Researcher: The target is bacterial 6-carboxy-5,6,7,8-tetrahydropterin synthase, with this sequence: MYYVRKRLEISAAHQLELSYPSKCTNLHGHNWIITVECRARELNADGMVVDFTKIKELVMDRLDHAVINDVIDCNPTAENIARWIVDTVPNCWRCEVQESEGNVAIYEKD

The starting design is a 72-residue minibinder: GSNLSEAEEYERAREHADKFLEKNPKYLESEEKIDQFIMAVYEIMRRRYGADLDVEALKAFLRREVAAVKAR

Predicted structure:
Amino acid sequence: MYYVRKRLEISAAHQLELSYPSKCTNLHGHNWIITVECRARELNADGMVVDFTKIKELVMDRLDHAVINDVIDCNPTAENIARWIVDTVPNCWRCEVQESEGNVAIYEKD
Amino acid sequence: GSNLSEAEEYERAREHADKFLEKNPKYLESEEKIDQFIMAVYEIMRRRYGADLDVEALKAFLRREVAAVKAR
């Protein structure tokens, strides 16, 4: 099994839809640290699991300096951002999204 | 504090503001949206750079940047 990992740092804003009153329902910004992990049993014709520049295009270029609510089609919790990345990046099986220091959400494909 | 001078902190805040406005032009539509955007930039400055800028001074600075963008 071949594995690749890419760490991204973005500055992005979001607001949450919550069933209770919270400051998180107002637009607010974070510096997000995102770790994207991809794997394959066989490499593609160019000898890669996935091109690292493709991960940048699909994740960094879309989320950096965005209002994440306008990019993903669900309530943009750290958990849902992690899932969106796993569903978007080819051969991705796991994503860690750090919203702030000590606050990390992880989504992993079965 | 940050390793940046105050002048460098304001320059980084302007750069973030310009990038956000370019990507999210709808935040120029109302004073409420402008305020939300400014607070998002303030939070990023604190978290990424450890900046300790006065929030009211940063609001005033970034509102001048918004006005300059609108005048173009």

Where does it sit?

Modeller: Its helices lie across the target's strands at Ser11 to Ala13 and His28 to Asn31, and the loop from Asp64 to Val67. All structures and binding effects here are computed predictions, not experimental findings.

Researcher: Each round alters the parent, meaning the best binder so far. Does Arg47Glu, in the third helix, leave affinity intact?

Modeller: Predicted affinity actually increases greatly, and this becomes the parent. Like arginine, glutamate rests against and hydrogen-bonds to target His30, but it adds a bond to the backbone of target Asn31. Its carboxylate probably suits that strand as a hydrogen-bond acceptor. Binder Phe20 also gains contact with target Ala13.

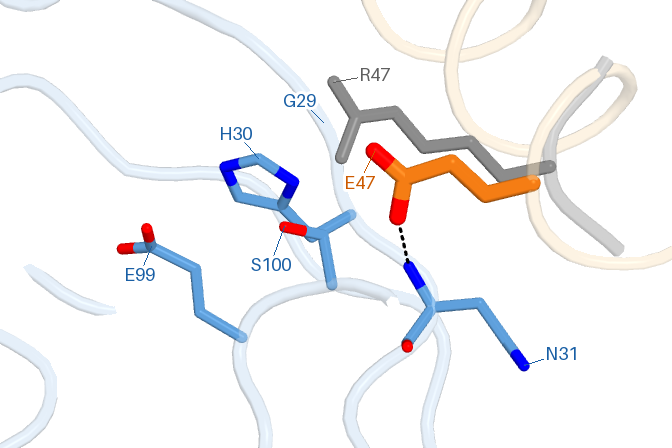
Arg47Glu, with the old side chain gray, the new one orange, and target residues, including His30 and Asn31, blue. Here and below, any dashes link polar atoms that lie close in one sampled model; some don't hold up in repeat predictions, and the text doesn't count them.

Researcher: Do Tyr27Glu in the second helix and Ala40Gln in the third together reduce the binder's hold?

Modeller: Yes, the predicted hold is greatly reduced. Glutamate largely gives up the ring's contacts with target Leu27 and Val67, while glutamine presses against target Ala13 and His28, which alanine only grazes. Lost nonpolar contact or crowding could be responsible.

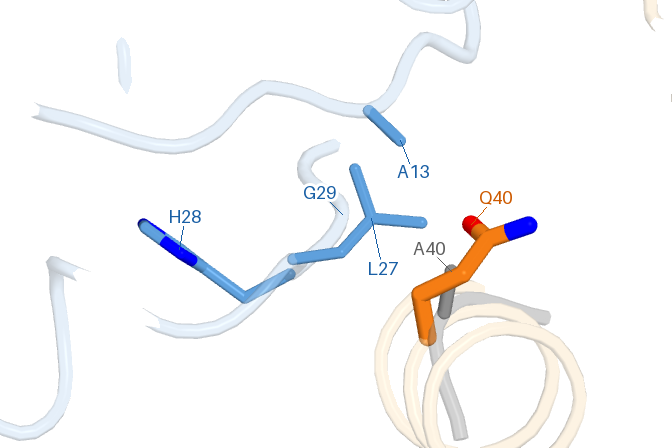
Ala40Gln with target Ala13, Leu27, His28 and Gly29.

Researcher: Is Glu43Tyr, in the third helix, favourable for binding?

Modeller: No, it is predicted to be unfavourable. Tyrosine still lies against target His28 and Gly29 but loses glutamate's hydrogen bond to the Gly29 backbone. Surface contact apparently cannot replace that bond.

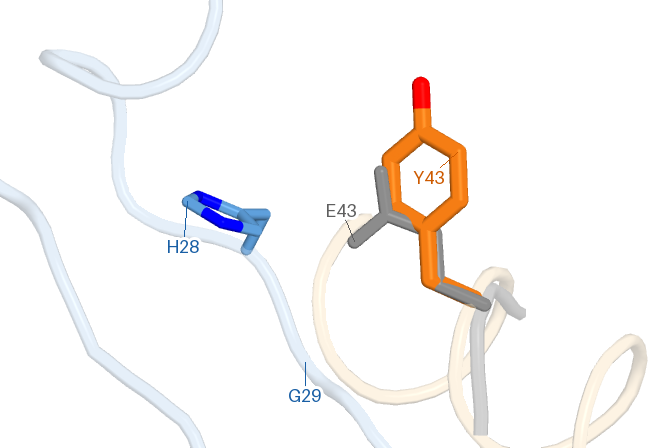
Glu43Tyr with target His28 and Gly29.

Researcher: Assume Lys19Arg is introduced in the first helix. Is binding predicted to drop?

Modeller: No, it is predicted to stay about level, so the parent stands. Arginine keeps lysine's contact with target His65, adding a hydrogen bond to it and a salt bridge to target Asp64. The cost of displacing water may offset these additions.

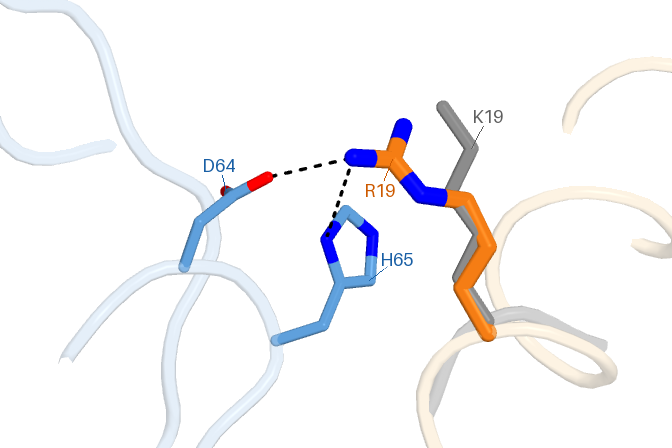
Lys19Arg with target Asp64 and His65.

Researcher: How does Glu47Tyr look for binding?

Modeller: Poor; modelled binding deteriorates. The hydrogen bonds to target His30 and Asn31 disappear, and tyrosine finds no lasting partner. The bulky ring seems unable to stand in for the carboxylate.

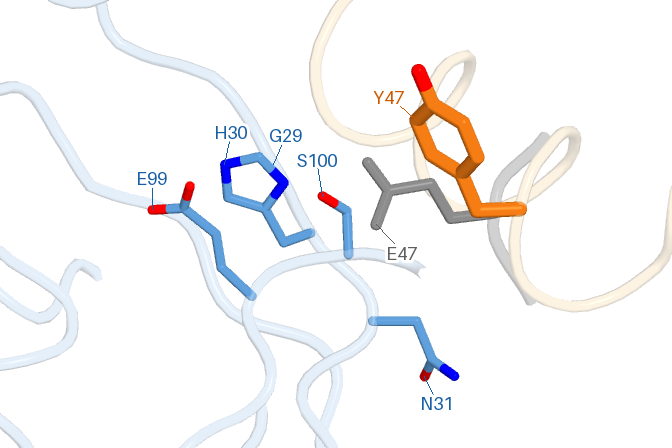
Glu47Tyr with target Gly29, His30 and Asn31.

Researcher: Does His16Thr in the first helix, paired with Ala40Gln, leave affinity intact?

Modeller: No, predicted affinity drops sharply. Threonine loses histidine's hydrogen bond to target His65, and glutamine again meets target Ala13 and His28. Both pairs containing Ala40Gln fare badly, which suggests crowding, though neither isolates it.

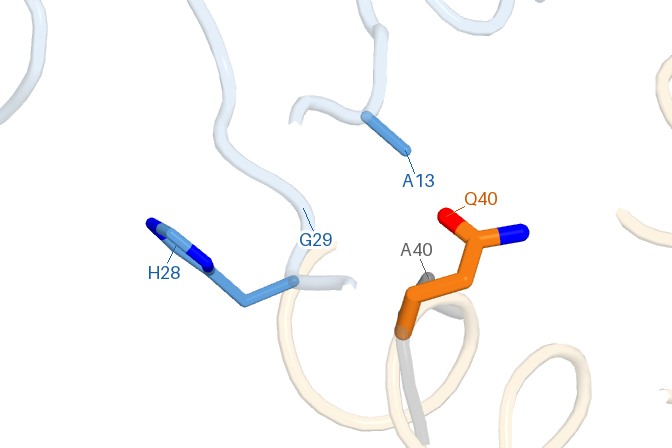
Ala40Gln with target Ala13, His28 and Gly29.

Researcher: Does Lys23Val, at the end of the first helix, weaken the hold?

Modeller: Yes, the computed hold is reduced. Lysine hydrogen-bonds to the target backbone at Asp61 and Asp64 and touches Ala66, whereas valine only meets target His65. It has neither the reach nor the amino group to engage backbone carbonyls.

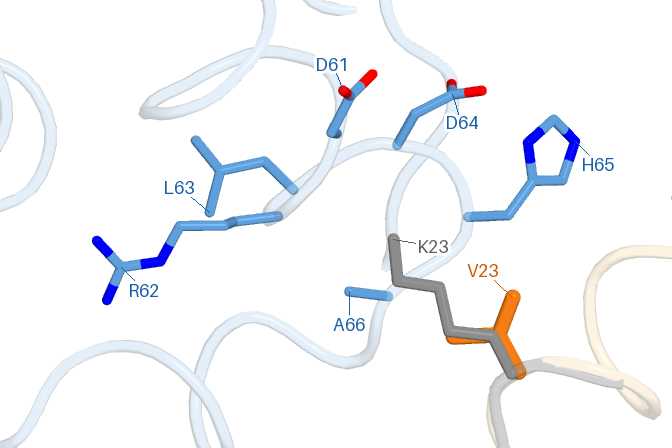
Lys23Val with target Asp61, Asp64, His65 and Ala66.

Researcher: Is Tyr27Val a favourable substitution?

Modeller: No, the prediction is unfavourable. Valine loses the ring's contacts with target Leu27 and Val67, and the salt bridge from binder Lys26 to target Asp70 also goes. Being nonpolar seems insufficient here without the size to reach the target.

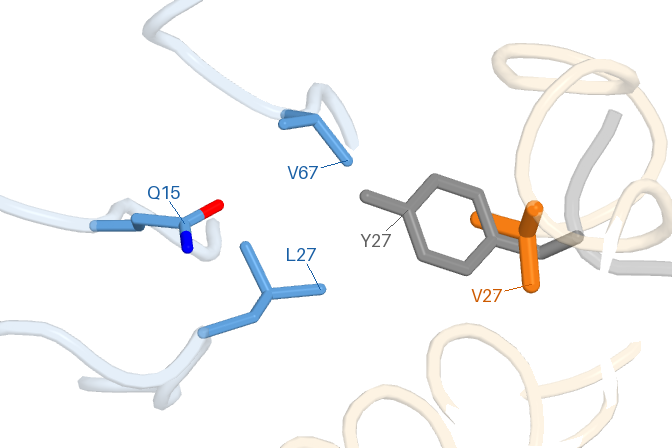
Tyr27Val with target Gln15, Leu27 and Val67.

Researcher: Assume Ala40Glu and Glu47His are introduced together. Does binding drop?

Modeller: Yes, it is predicted to drop steeply. The binder cannot be placed reliably, so its new contacts are unknown. Putting a charge near target Ala13 and His28 could be costly, as could removing the carboxylate that bonds to target His30 and Asn31.

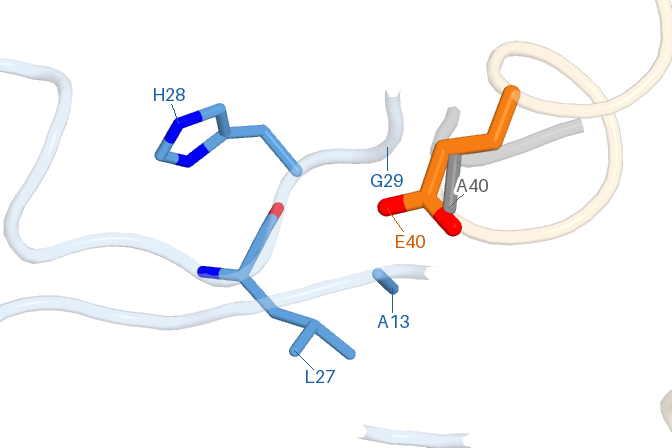
Ala40Glu with target Ala13, Leu27, His28 and Gly29.

Researcher: How does Lys19His look?

Modeller: Poor, with weaker predicted binding. Histidine keeps the contact with target His65 and adds a hydrogen bond, while binder Phe20 loses touch with target Ala13. The contacts do not clearly explain the decline.

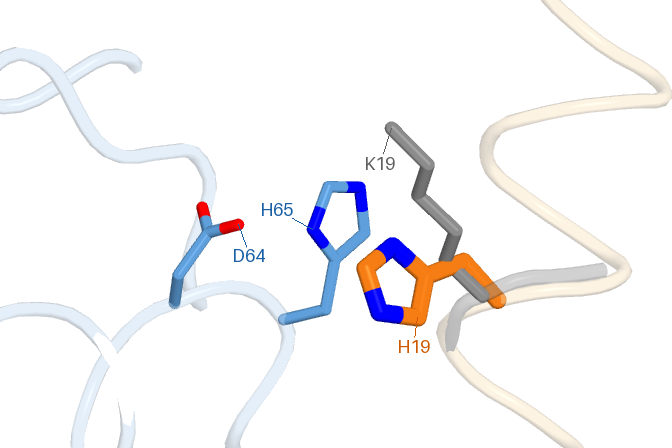
Lys19His with target Asp64 and His65.

Researcher: Does Asn24Trp, in the loop after the first helix, preserve affinity?

Modeller: No, expected affinity falls a long way. Asparagine hydrogen-bonds to the target backbone at His65 and Val67 and nestles against Val67. Tryptophan trades all that for contact with target Asp70, suggesting that a small amide fits this loop much better.

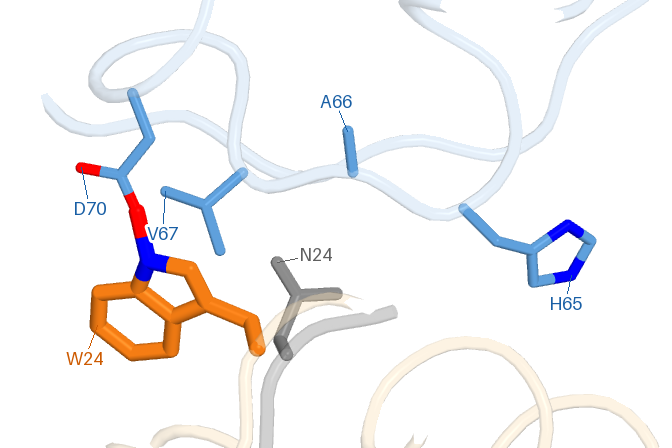
Asn24Trp with target His65, Val67 and Asp70.

Researcher: Does Asn24Ile reduce the hold?

Modeller: Yes, the modelled hold loosens. Isoleucine retains contact with target Val67, perhaps explaining why it costs less than tryptophan, but its side chain can make neither backbone hydrogen bond.

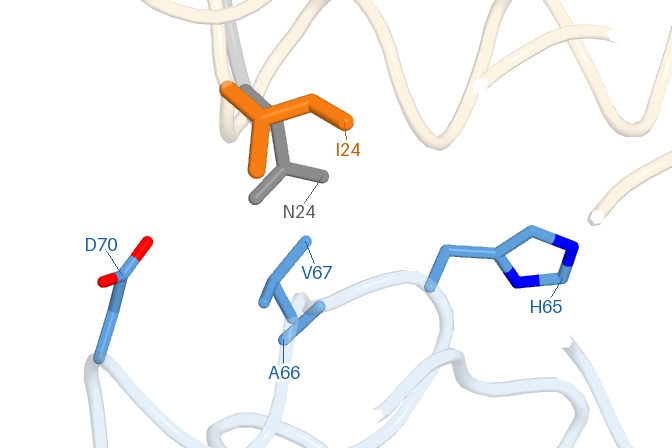
Asn24Ile with target His65, Ala66 and Val67.

Researcher: Is Phe37Ile, in the third helix, favourable?

Modeller: Yes, it is predicted to be favourable, and it joins Glu47 in the parent. Phenylalanine has no stable target contact, and isoleucine only brushes target Leu27 and Val67. The backbone of binder Ile44 gains a hydrogen bond to target Asn31, so the smaller side chain may help indirectly by letting the helix settle.

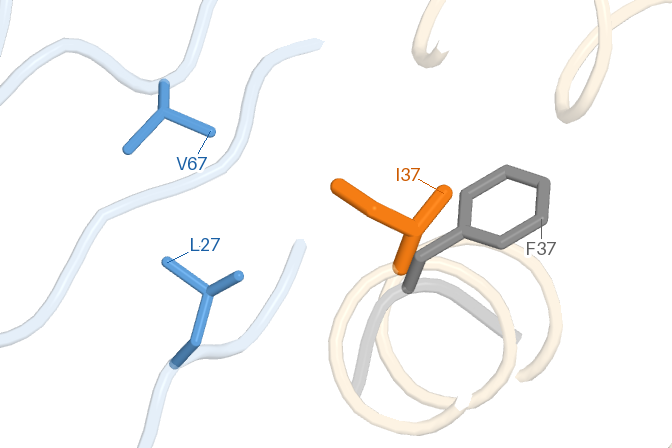
Phe37Ile with target Leu27 and Val67.

Researcher: Assume Lys19Met is introduced into that parent. Does binding fall?

Modeller: No, it is expected to stay about level, and lysine remains. Methionine leans on target His65 just as lysine does. Taken with arginine and histidine, this suggests that a long, flexible chain matters more here than charge.

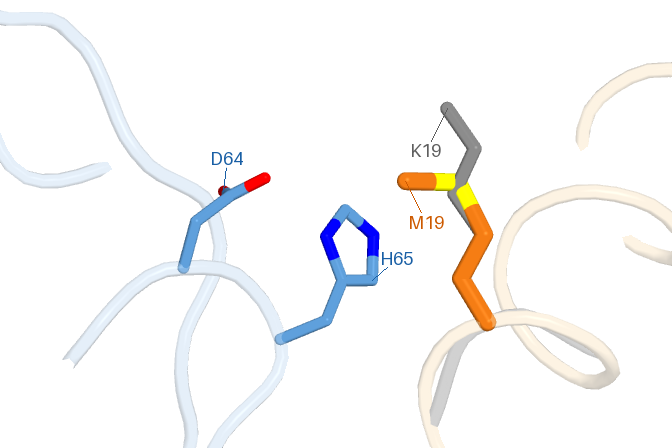
Lys19Met with target Asp64 and His65.

Researcher: How does Ile44His, in the third helix, look?

Modeller: Poor; predicted binding deteriorates. Histidine hydrogen-bonds to target Ser11 and touches Asn31, but gives up isoleucine's contacts with target Gly29 and His30 and its backbone bond to Asn31. A branched nonpolar group probably fits these strands better.

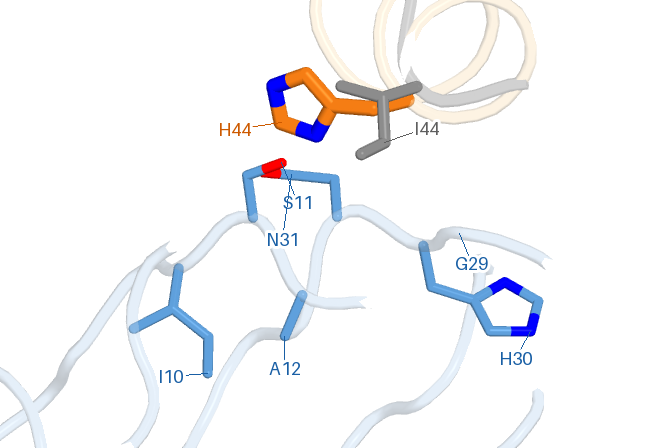
Ile44His with target Ser11, Gly29, His30 and Asn31.

Researcher: Do His16Ile and the third-helix substitution Arg48Lys leave affinity intact?

Modeller: Yes, predicted affinity is essentially intact, though neither is kept. The side-chain hydrogen bonds to target His65 and Ser11 go, as does binder Ile44's backbone bond, while lysine preserves arginine's contact with target Asn31. Those bonds appear dispensable in this combination.

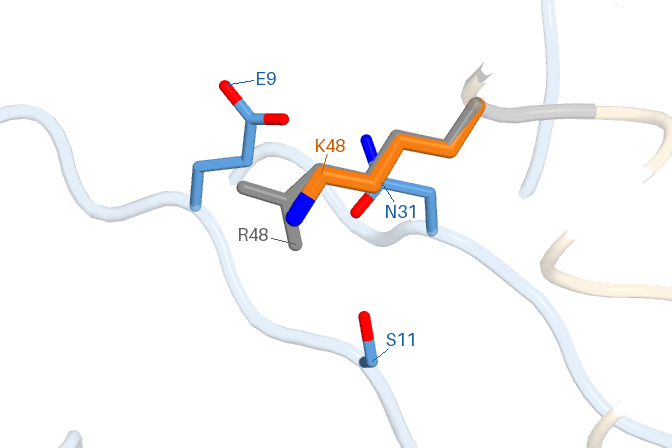
Arg48Lys with target Glu9, Ser11 and Asn31.

Researcher: Does His16Ile alone reduce the hold?

Modeller: No, the computed hold is about the same, and the parent stays. Isoleucine scarcely reaches target His65, so histidine's hydrogen bond there probably contributes little.

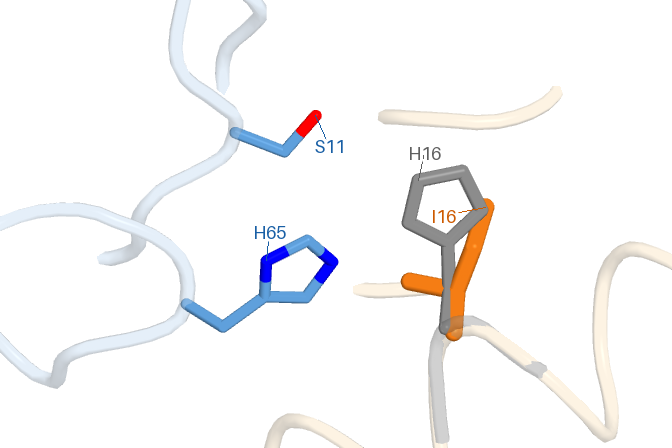
His16Ile with target Ser11 and His65.

Researcher: Is Leu21Phe in the first helix, together with Glu43Asp, favourable?

Modeller: Yes, the pair is predicted to be favourable and is carried forward. Neither residue at binder position 21 makes lasting target contact. The shorter aspartate keeps the bond to the target's Gly29 backbone and rests against Gly29 instead of His28. Binder Ala40 now meets target His28, while binder Tyr27 leaves target Leu27. The helix may sit closer, but the round cannot separate the two substitutions.

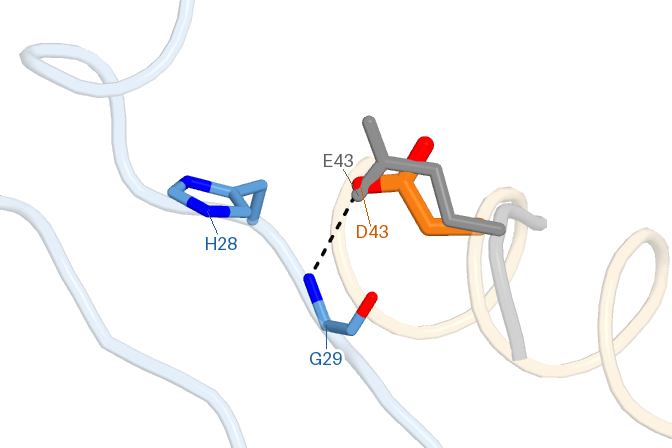
Glu43Asp with target His28 and Gly29.

Researcher: Which design is best overall?

Modeller: The one carrying Leu21Phe, Phe37Ile, Glu43Asp and Arg47Glu, predicted to bind far better than the start: GSNLSEAEEYERAREHADKFFEKNPKYLESEEKIDQIIMAVYDIMRERYGADLDVEALKAFLRREVAAVKAR

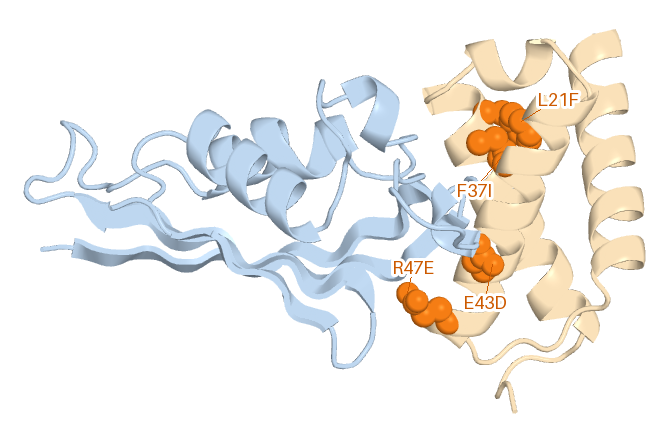
The whole final complex, with the target pale blue, the binder pale orange and side chains that differ from the start as orange spheres.

Researcher: What does this target want from a binder?

Modeller: The predictions favour side chains that hydrogen-bond to its backbone. Along the strands, that means the binder's acidic Asp43 and Glu47. At the target's loop, it means the binder's long Lys23 and the small amide of Asn24.

They also favour nonpolar contact from binder Phe20, Tyr27 and Ile44, although Phe20 is never varied. Binder position 37 does better with isoleucine than phenylalanine, and 40 is probably best kept small. Position 19 accepts long, flexible chains, and 16 tolerates isoleucine.

They argue against tyrosine at 43 or 47, valine at 23 or 27, hydrophobic replacements at 24, and histidine at 19 or 44, even where it adds a hydrogen bond.